The target is the molybdopterin synthase sulfur carrier subunit from an unclassified member of the Acidobacteriota.

Target sequence: MLKPVPLAPSSSAGYNSPVPPVSQTIRVTVLFFGRLKELTGHPEHSIEFADATTIEHLFALYAARHPELAKYRSSVVASRNQEFAAWDTPLRSGDEVAFLPPVSGG

Starting nanobody (VHH), numbered sequentially along the chain: QVQLVESGGGLVQSGDSLRLSCTASGRISDNYFVGWYRQAPGKRRELVADIPNDNVTIYADSVKGRFTISRDNTKDTVYLQMNSLKPEDTAVYYCNAYNKSTGADYWGKGTQVTVSS

Modelled complex:
Amino acid sequence: MLKPVPLAPSSSAGYNSPVPPVSQTIRVTVLFFGRLKELTGHPEHSIEFADATTIEHLFALYAARHPELAKYRSSVVASRNQEFAAWDTPLRSGDEVAFLPPVSGG
Amino acid sequence: QVQLVESGGGLVQSGDSLRLSCTASGRISDNYFVGWYRQAPGKRRELVADIPNDNVTIYADSVKGRFTISRDNTKDTVYLQMNSLKPEDTAVYYCNAYNKSTGADYWGKGTQVTVSS
């Protein structure tokens, strides 16, 4: 299968295979390290999303609730599943995202 | 100005369930984060669960799988269903509503939950 991309499921009247069953909840674990855990009120959170999201959107939800966190955005490093990740990285269910303040070395 | 009143707390045994309710005196629209926090004696207040919007729910790891937060915007009410309660869940539980646009942060006076072993 090379589906180059099933662009859209072939969706005439037909039956769509499971690609988008009724929306699937994505569950992500979020870890905050260092001072960030004090700002968000707990070091580890479980989050459920109804729609697709990215690391950046996830951080923005916390920054909207905790404005002092927003001041750290440019210095925070994100990881996904223990590897550093770009902020526009899309998330999948079961992912673990960590937000770390910058540390020496790196 | 929003006032929040919690109810449903009490003394229960380990393994029991309780359902907390929080009713707002003003309208709580989708423009609010709504949630539950708790504070045990000698500890800082900590997150229990939060609803940032209709598509997202957040839980502290210590309660995931046991607690469920929900809201009913037609009644301006937020609920916390607490199952499989443990003595470590003993705390005063506070309802919170936070206005995303203005930053206004409203807290209830709290309801005591005590779980005996």

No binding has been measured for anything described here: the structures and the effects of the mutations are all computed predictions.

### Trial 1: Asp50→Tyr

This mutation is predicted to impair binding. Position 50 is in CDR2. In the starting design, Asp50 comes only marginally close to the target's Arg65, while the new Tyr50 lies directly against it. The variant therefore gains contact and still falls behind in the prediction. One likely reason is charge: Asp50 places a negative group in the neighborhood of a positive target residue, and tyrosine removes it. More contact is not automatically better contact. The starting design remains the current lead, with Asp50 in place.

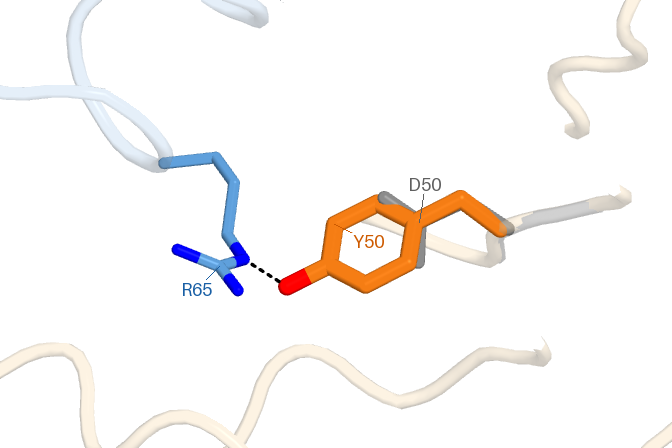
Close-up of Asp50→Tyr near the target's Arg65, with the old side chain in gray, the new one in orange and the target residue in blue. Only one of the repeated predictions is pictured each time, with dashes for its possible hydrogen bonds; the description keeps to bonds found in a majority of the models.

### Trial 2: Phe33→Leu

The predicted effect is strongly negative. Phe33, in CDR1, packs against the target's Ala64 and Arg65, two neighboring residues on a helix. With leucine there, the model no longer settles on a reliable binding arrangement, so there are no new contacts to interpret. Leucine is also hydrophobic, but it is smaller than phenylalanine and has no aromatic ring. The result suggests that being greasy is not enough at this position, and that the size or the flat ring of phenylalanine matters too. Phe33 stays in the current lead.

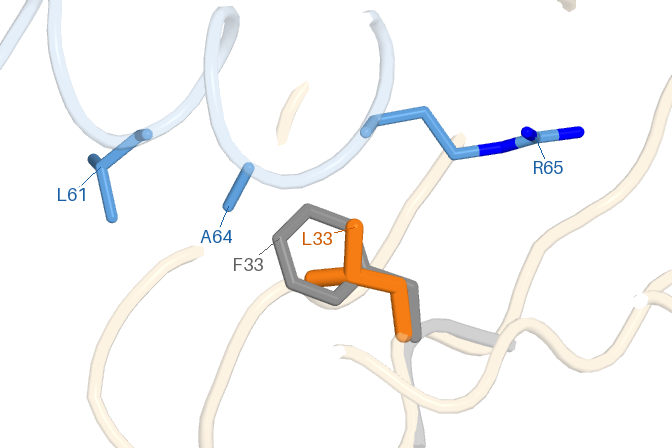
Close-up of Phe33→Leu with the target's Leu61, Ala64 and Arg65.

### Trial 3: Asn55→Arg

This variant comes out plainly ahead in the prediction. Asn55 is a CDR2 residue that packs on the target's Ala50 and forms a hydrogen bond with it, backbone to backbone. Arg55 keeps both of those contacts and adds a salt bridge with the target's Asp51. The benefit probably comes from that pairing of opposite charges, since nothing already present at this position is given up. Asn55→Arg is carried forward, and the design containing Arg55 becomes the current lead.

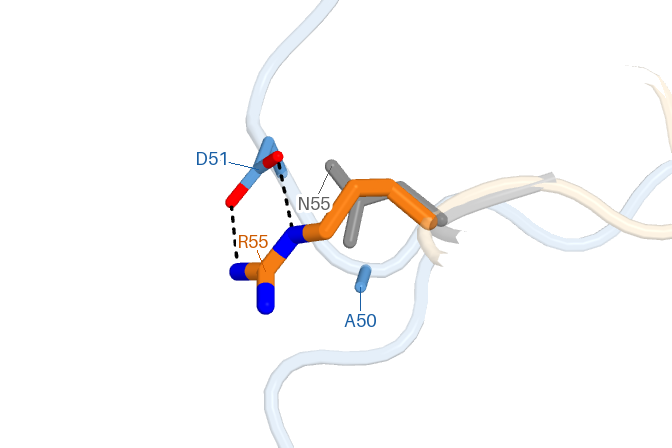
Close-up of Asn55→Arg with the target's Ala50 and Asp51.

### Trial 4: Asp105→Lys

Here the mutation is computed to be highly unfavorable. Asp105, in CDR3, forms a salt bridge with the target's Arg65. Lys105 makes no lasting contact with the target, and the most natural inference is that its positive charge is a poor match for a positively charged arginine.

The rest of the interface partly compensates. The binder's Asp50 now packs on Arg65 and forms a salt bridge with it, and Arg55 packs on the target's Asp51. Tyr98, however, loses its packing on Arg65. The replacement salt bridge does not rescue the predicted binding, and the current lead keeps Asp105.

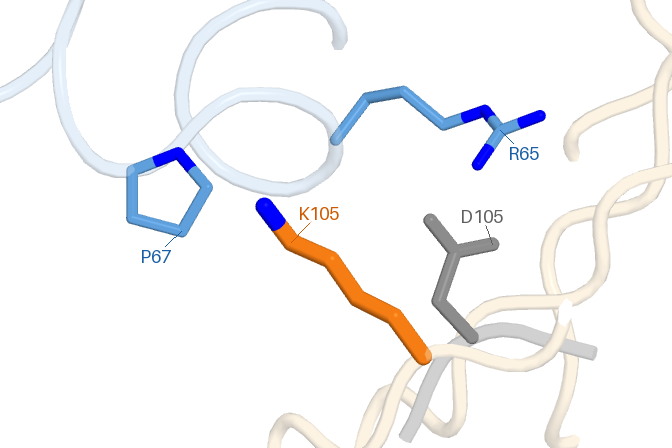
Close-up of Asp105→Lys with the target's Arg65 and Pro67.

### Trial 5: Tyr98→Thr

By the score, this variant is far inferior to the current lead. Tyr98 is another CDR3 residue, and its ring packs on the target's Arg65. Once it is replaced by threonine, the model gives no dependable placement of the binder on the target. Threonine is much smaller and has no ring, so it probably cannot cover the long arginine side chain as tyrosine does. Tyr98 is retained.

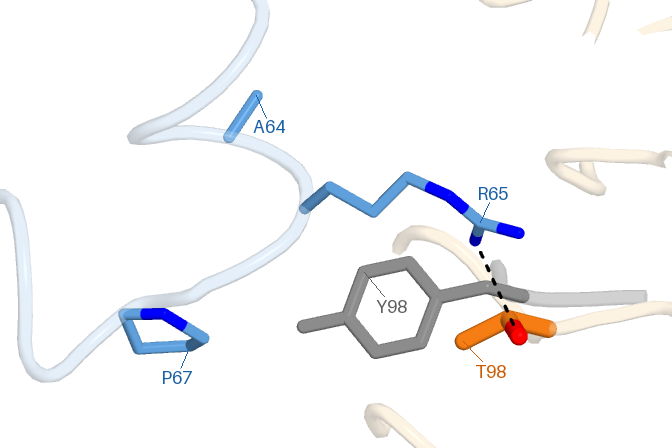
Close-up of Tyr98→Thr with the target's Ala64, Arg65 and Pro67.

### Trial 6: Arg55→Gln

Swapping this arginine for glutamine is predicted to impair binding severely. In the current lead, Arg55 has three links to the target: a backbone hydrogen bond with Ala50, packing on Ala50, and a salt bridge with Asp51. Gln55 keeps only the first, which comes from the binder's backbone rather than its side chain.

Glutamine is polar but uncharged, so it cannot form a salt bridge with Asp51. That loss is a reasonable explanation for at least part of the drop, alongside the lost packing. The current lead keeps Arg55.

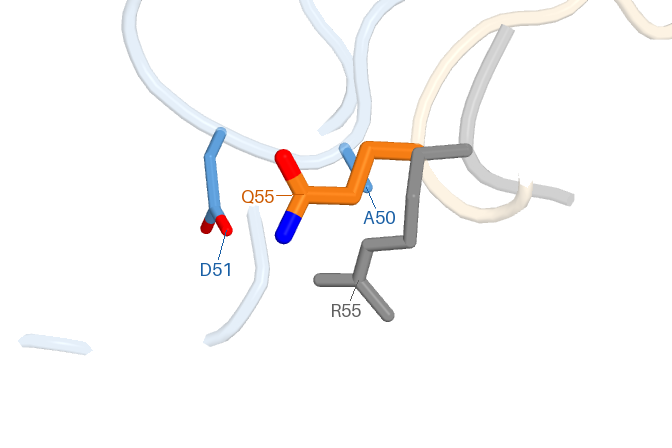
Close-up of Arg55→Gln with the target's Ala50 and Asp51.

### Trial 7: Tyr98→Asp

The predicted effect is negative, and large. On charge alone, an acid facing the target's Arg65 might look attractive. Yet when Asp98 replaces the tyrosine that packs on Arg65, the model again finds no arrangement it can support with confidence.

The inference is that an opposite charge does not make up for a lost aromatic surface here. Arg65 already has an acidic partner in the binder's Asp105, whereas the packing from Tyr98 has no obvious substitute. Tyr98 stays.

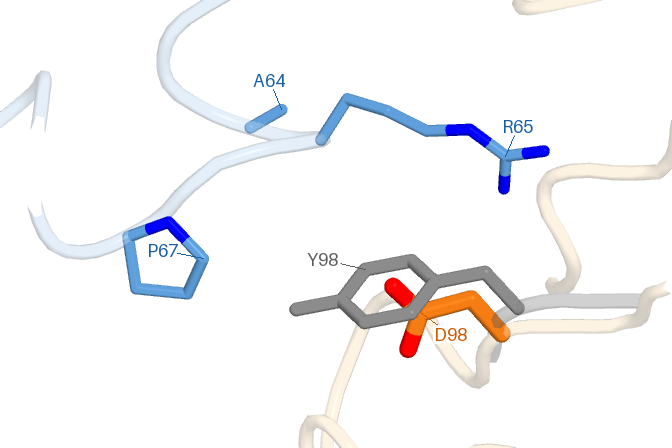
Close-up of Tyr98→Asp with the target's Ala64, Arg65 and Pro67.

### Trial 8: Asn96→Leu

This variant ranks far behind the current lead in the prediction. Asn96 sits in CDR3 and forms a hydrogen bond to the target's Arg65. Leucine has a side chain of similar length but no polar group, so it cannot form a side-chain hydrogen bond. The model loses its confident placement of the binder altogether. A plausible reading is that Arg65 needs a polar partner at this point, and that a greasy side chain leaves it unsatisfied. Asn96 remains in the current lead.

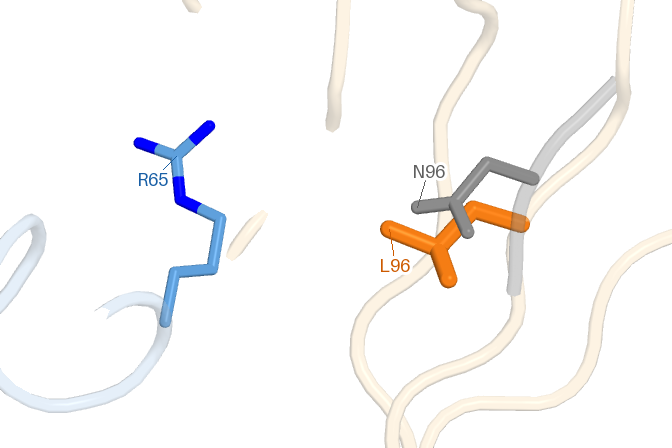
Close-up of Asn96→Leu near the target's Arg65.

### Trial 9: Asn96→His

Histidine at the same position is also computed to be strongly unfavorable. Unlike leucine, it is polar and can take part in hydrogen bonds, yet the contact between Asn96 and the target's Arg65 is not replaced by anything the model can place reliably.

The ability to form hydrogen bonds is therefore not sufficient here. Histidine is bulkier than asparagine and can carry a positive charge, either of which might count against it beside an arginine, but the contacts do not settle the question. The current lead is unchanged.

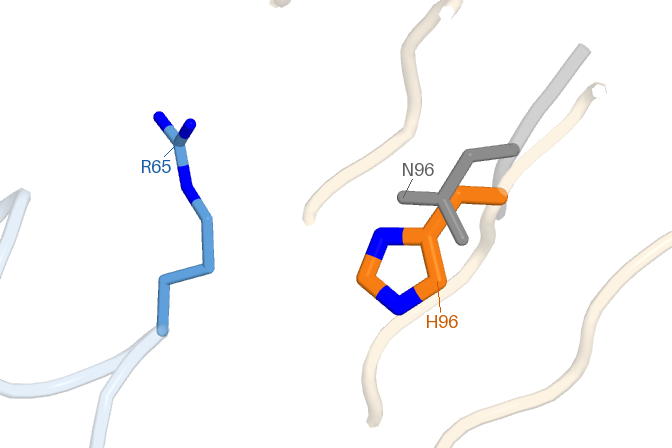
Close-up of Asn96→His near the target's Arg65.

### Trial 10: Phe33→Trp

This mutation is predicted to improve binding, by a clear margin. Phe33 packs on the target's Ala64 and Arg65. The larger Trp33 keeps Arg65, gives up Ala64, and reaches Leu61 and Tyr62 on the same helix.

Other contacts shift as well. The binder's Tyr37 now packs on the target's His42. Val56 exchanges Leu61 for Ile47, and Lys64 no longer packs on Ser46. The likeliest source of the gain is the broader aromatic surface of tryptophan, which suits a mostly hydrophobic patch. Phe33→Trp is carried forward, so the current lead now has both Trp33 and Arg55.

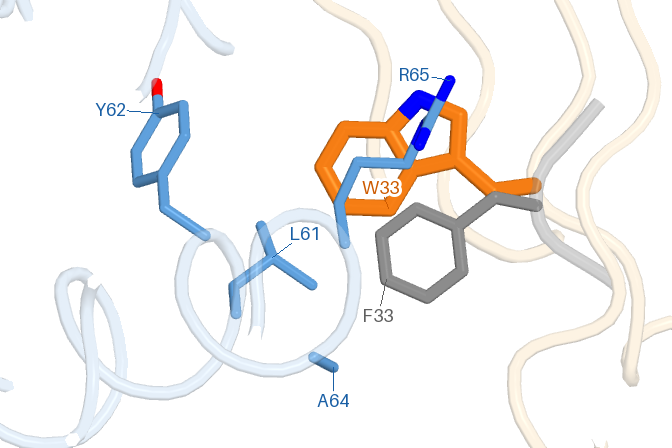
Close-up of Phe33→Trp with the target's Leu61, Tyr62, Ala64 and Arg65.

### Trial 11: Trp33→Val

Valine in this CDR1 position is far inferior by the score. Trp33 packs on the target's Leu61, Tyr62 and Arg65, and Val33 holds on to Arg65 alone. Some of the lost ground is covered by neighbors: Val56 packs on Leu61 again, and the binder's Lys100 packs on Ala64. Against that, Tyr37 loses His42 and Pro52 loses Leu61.

Valine is hydrophobic but small, and it probably cannot span the surface that tryptophan covers. The current lead keeps Trp33.

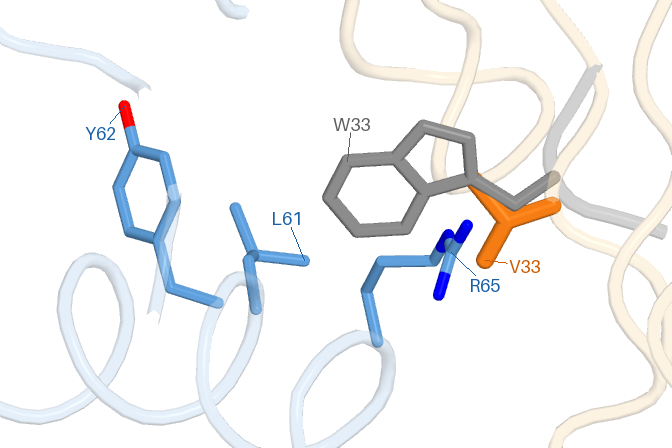
Close-up of Trp33→Val with the target's Leu61, Tyr62 and Arg65.

### Trial 12: Asp54→Leu

The prediction puts this variant far behind, although position 54 has no steady contact with the target either before or after the change. Asp54 lies in CDR2, right beside Arg55.

What changes is around it. Tyr37 no longer packs on the target's His42, Pro52 no longer packs on Leu61, and Arg55 no longer packs on Ala50. These losses accompany the poorer prediction, but the contacts do not show why a leucine at position 54 should cause them. Asp54 stays in the current lead.

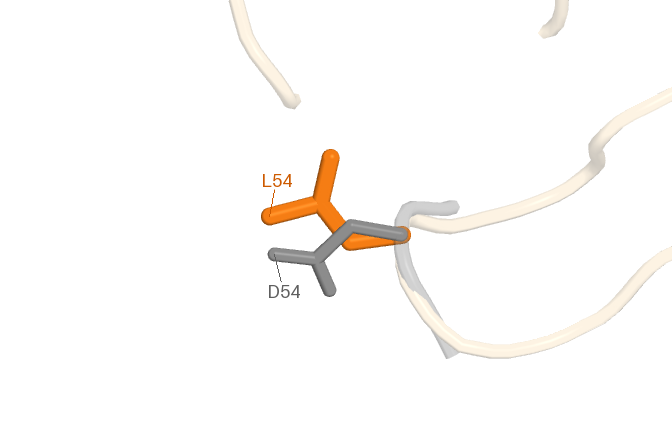
Close-up of Asp54→Leu, with the old binder laid onto the new pose and no target residue close enough to be drawn.

### Trial 13: Val56→His

Histidine here is predicted to impair binding by a wide margin, even though it touches more of the target. Val56, in CDR2, packs on Ile47 and Phe49, and His56 packs on both of them and on Leu61. Elsewhere, Tyr37 loses His42 and Arg55 loses its packing on Ala50.

The three target residues around His56 are all hydrophobic, so a polar side chain is probably a poor match for them despite the extra contact. Val56 is kept.

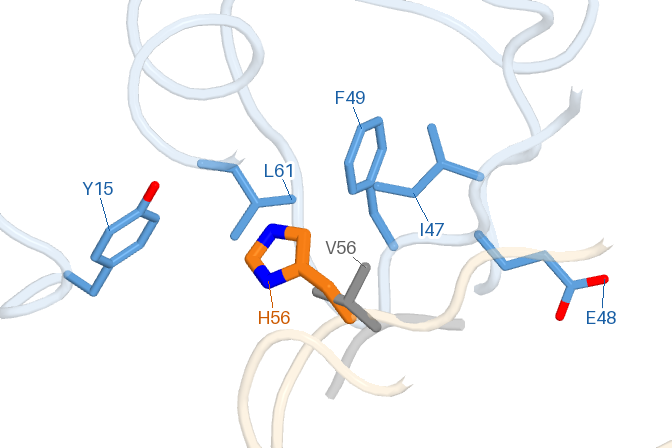
Close-up of Val56→His with the target's Tyr15, Ile47, Glu48, Phe49 and Leu61.

### Trial 14: Asn53→Arg

This mutation is computed to be unfavorable, though not drastically so. Asn53, also in CDR2, has only a marginal contact with the target's Leu61. Arg53 forms a salt bridge with Asp51, which sounds like a gain, while Tyr37 loses its packing on His42.

The target's Asp51 already has a partner in the binder's Arg55. A second arginine may therefore add little, and it brings another positive charge into the same area. The current lead keeps Asn53.

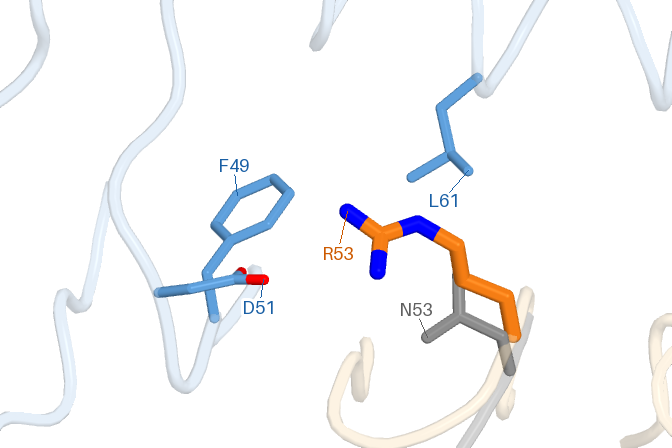
Close-up of Asn53→Arg with the target's Phe49, Asp51 and Leu61.

### Trial 15: Tyr98→Lys

The predicted effect is negative and large. Tyr98 packs on the target's Arg65. The side chain of Lys98 instead forms a hydrogen bond to the backbone of Arg65, which leaves two positive charges near each other.

The surroundings rearrange considerably. Trp33 gains Ala64 but loses Tyr62, Tyr37 gains a hydrogen bond to Arg65, and Lys64 packs on Ser46. Val56 loses Ile47, and the salt bridge between the binder's Asp105 and Arg65 disappears. Lysine probably fails on two counts, lacking an aromatic ring and carrying the wrong charge. Tyr98 remains.

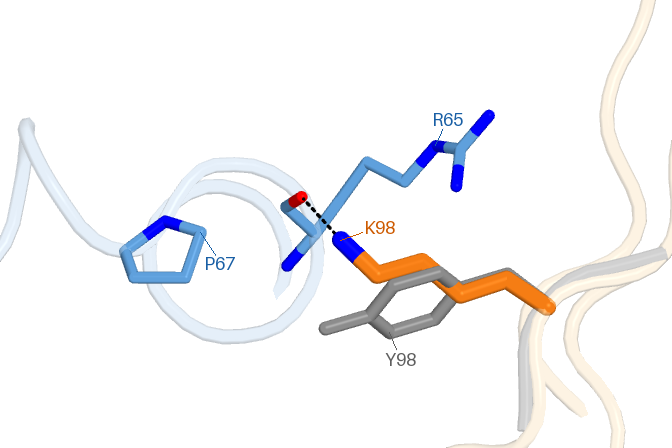
Close-up of Tyr98→Lys with the target's Arg65 and Pro67, the old binder laid onto the new pose.

### Trial 16: Ser29→Asp

This change is predicted to be roughly neutral. Ser29 is in CDR1 and has no steady contact with the target, and neither does Asp29. The one recorded difference lies elsewhere: Tyr37 no longer packs on the target's His42.

That makes the variant a useful comparison. The same contact disappears in several poorly ranked variants, but here it goes without a noticeable penalty, so its loss alone probably does not account for their results. With no advantage to offer, the mutation is not carried forward.

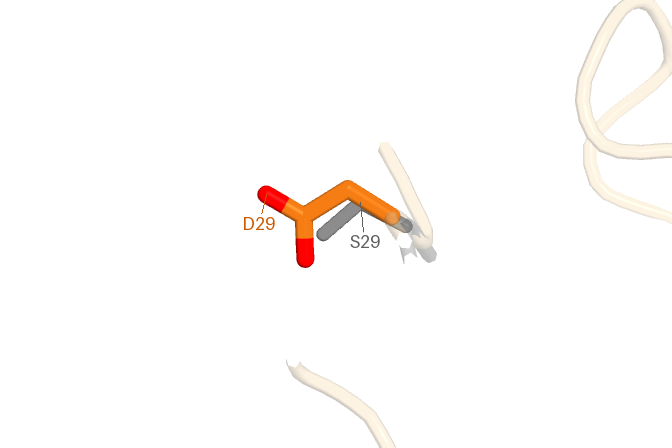
Close-up of Ser29→Asp, with no target residue close enough to be drawn.

### Trial 17: Thr57→Val

Valine at position 57 is scored about level with the current lead. Thr57, in CDR2, forms a backbone-to-backbone hydrogen bond with the target's Glu48. Val57 keeps that bond and also packs on Glu48, while Trp33 loses its contact with Tyr62.

Because the key link here runs through the backbone, it is understandable that a side chain of similar size leaves the prediction almost unmoved. The current lead continues with Thr57.

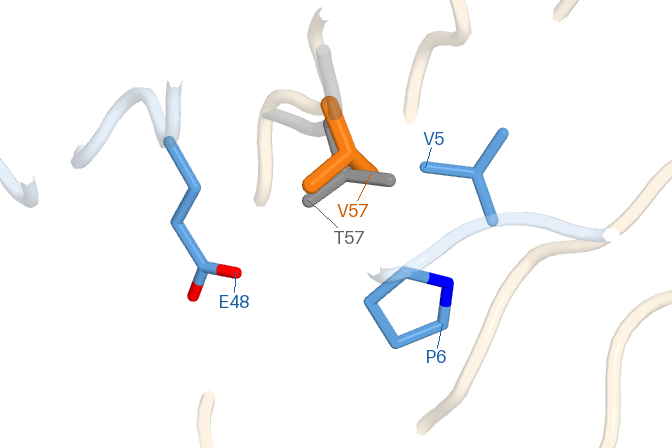
Close-up of Thr57→Val with the target's Val5, Pro6 and Glu48.

### Trial 18: Trp33→Asp

Aspartate in place of this tryptophan is predicted to impair binding severely. Trp33 packs on the target's Leu61, Tyr62 and Arg65, and with Asp33 the model offers no trustworthy binding arrangement. An acid could in principle suit Arg65, but it is small and charged, and so a poor replacement for a broad aromatic group beside Leu61 and Tyr62. The current lead retains Trp33.

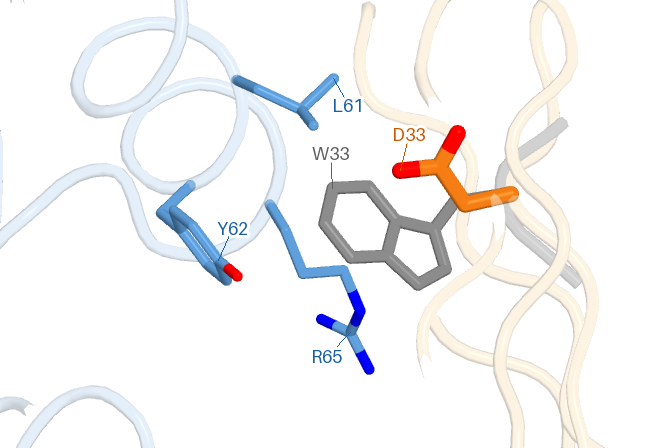
Close-up of Trp33→Asp with the target's Leu61, Tyr62 and Arg65, the variant laid onto the earlier design's pose.

### Trial 19: Asp54→Gly

Glycine at position 54 falls behind the current lead in the prediction, by a moderate amount. As with the aspartate it replaces, it has no steady contact with the target, and no other contact is seen to change. The interface therefore gives no direct explanation. Glycine does make a backbone more flexible, which could matter in a CDR2 loop, but this is only a possibility. Asp54 is kept.

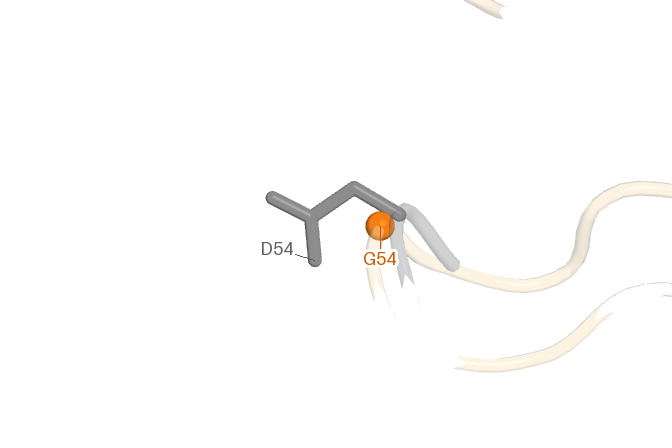
Close-up of Asp54→Gly, with no target residue close enough to be drawn.

### The overall best design

The best design carries two mutations relative to the start, Phe33→Trp + Asn55→Arg, and is predicted to bind better than the starting nanobody.

Final sequence: QVQLVESGGGLVQSGDSLRLSCTASGRISDNYWVGWYRQAPGKRRELVADIPNDRVTIYADSVKGRFTISRDNTKDTVYLQMNSLKPEDTAVYYCNAYNKSTGADYWGKGTQVTVSS

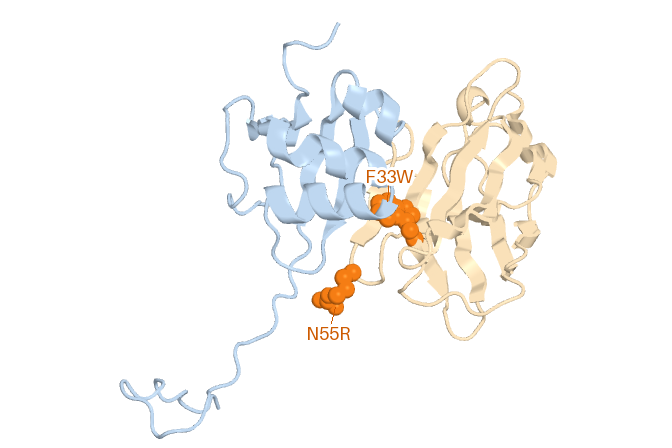
The whole final complex, with the target in pale blue, the binder in pale orange, and the side chains that differ from the start shown as orange spheres.

### What this target wants from a binder

The predictions favor a binder that treats the target's Arg65 as a center of attention. Three CDR3 residues meet it, each in its own way. Position 98 wants an aromatic ring to lie against it: threonine, aspartate and lysine all do far worse than tyrosine. Position 105 wants a negative charge, judging by the one lysine variant tried. Position 96 favors asparagine, and neither a greasy leucine nor a polar histidine stands in for it. Adding positive charge close to Arg65 is best avoided.

Position 33, in CDR1, calls for a large aromatic side chain. Tryptophan is predicted to be better than phenylalanine, while leucine, valine and aspartate all fall far short. Its neighbors on the target are Leu61, Tyr62 and Arg65.

In CDR2, position 55 favors a positive charge to pair with the target's Asp51. A second arginine, at position 53, does not help. Position 56 faces hydrophobic residues and is expected to do better with valine than with histidine. Position 57 tolerates valine, probably because its hydrogen bond comes from the backbone. Asp50 and Asp54 are also best left alone, although the contacts do not explain the preference at position 54.

The broader lesson is that counting contacts can mislead. Several variants gain a contact, or even a salt bridge, and still rank lower. What the predictions reward is a side chain whose size, polarity and charge suit the residues it meets, without disturbing the contacts around it.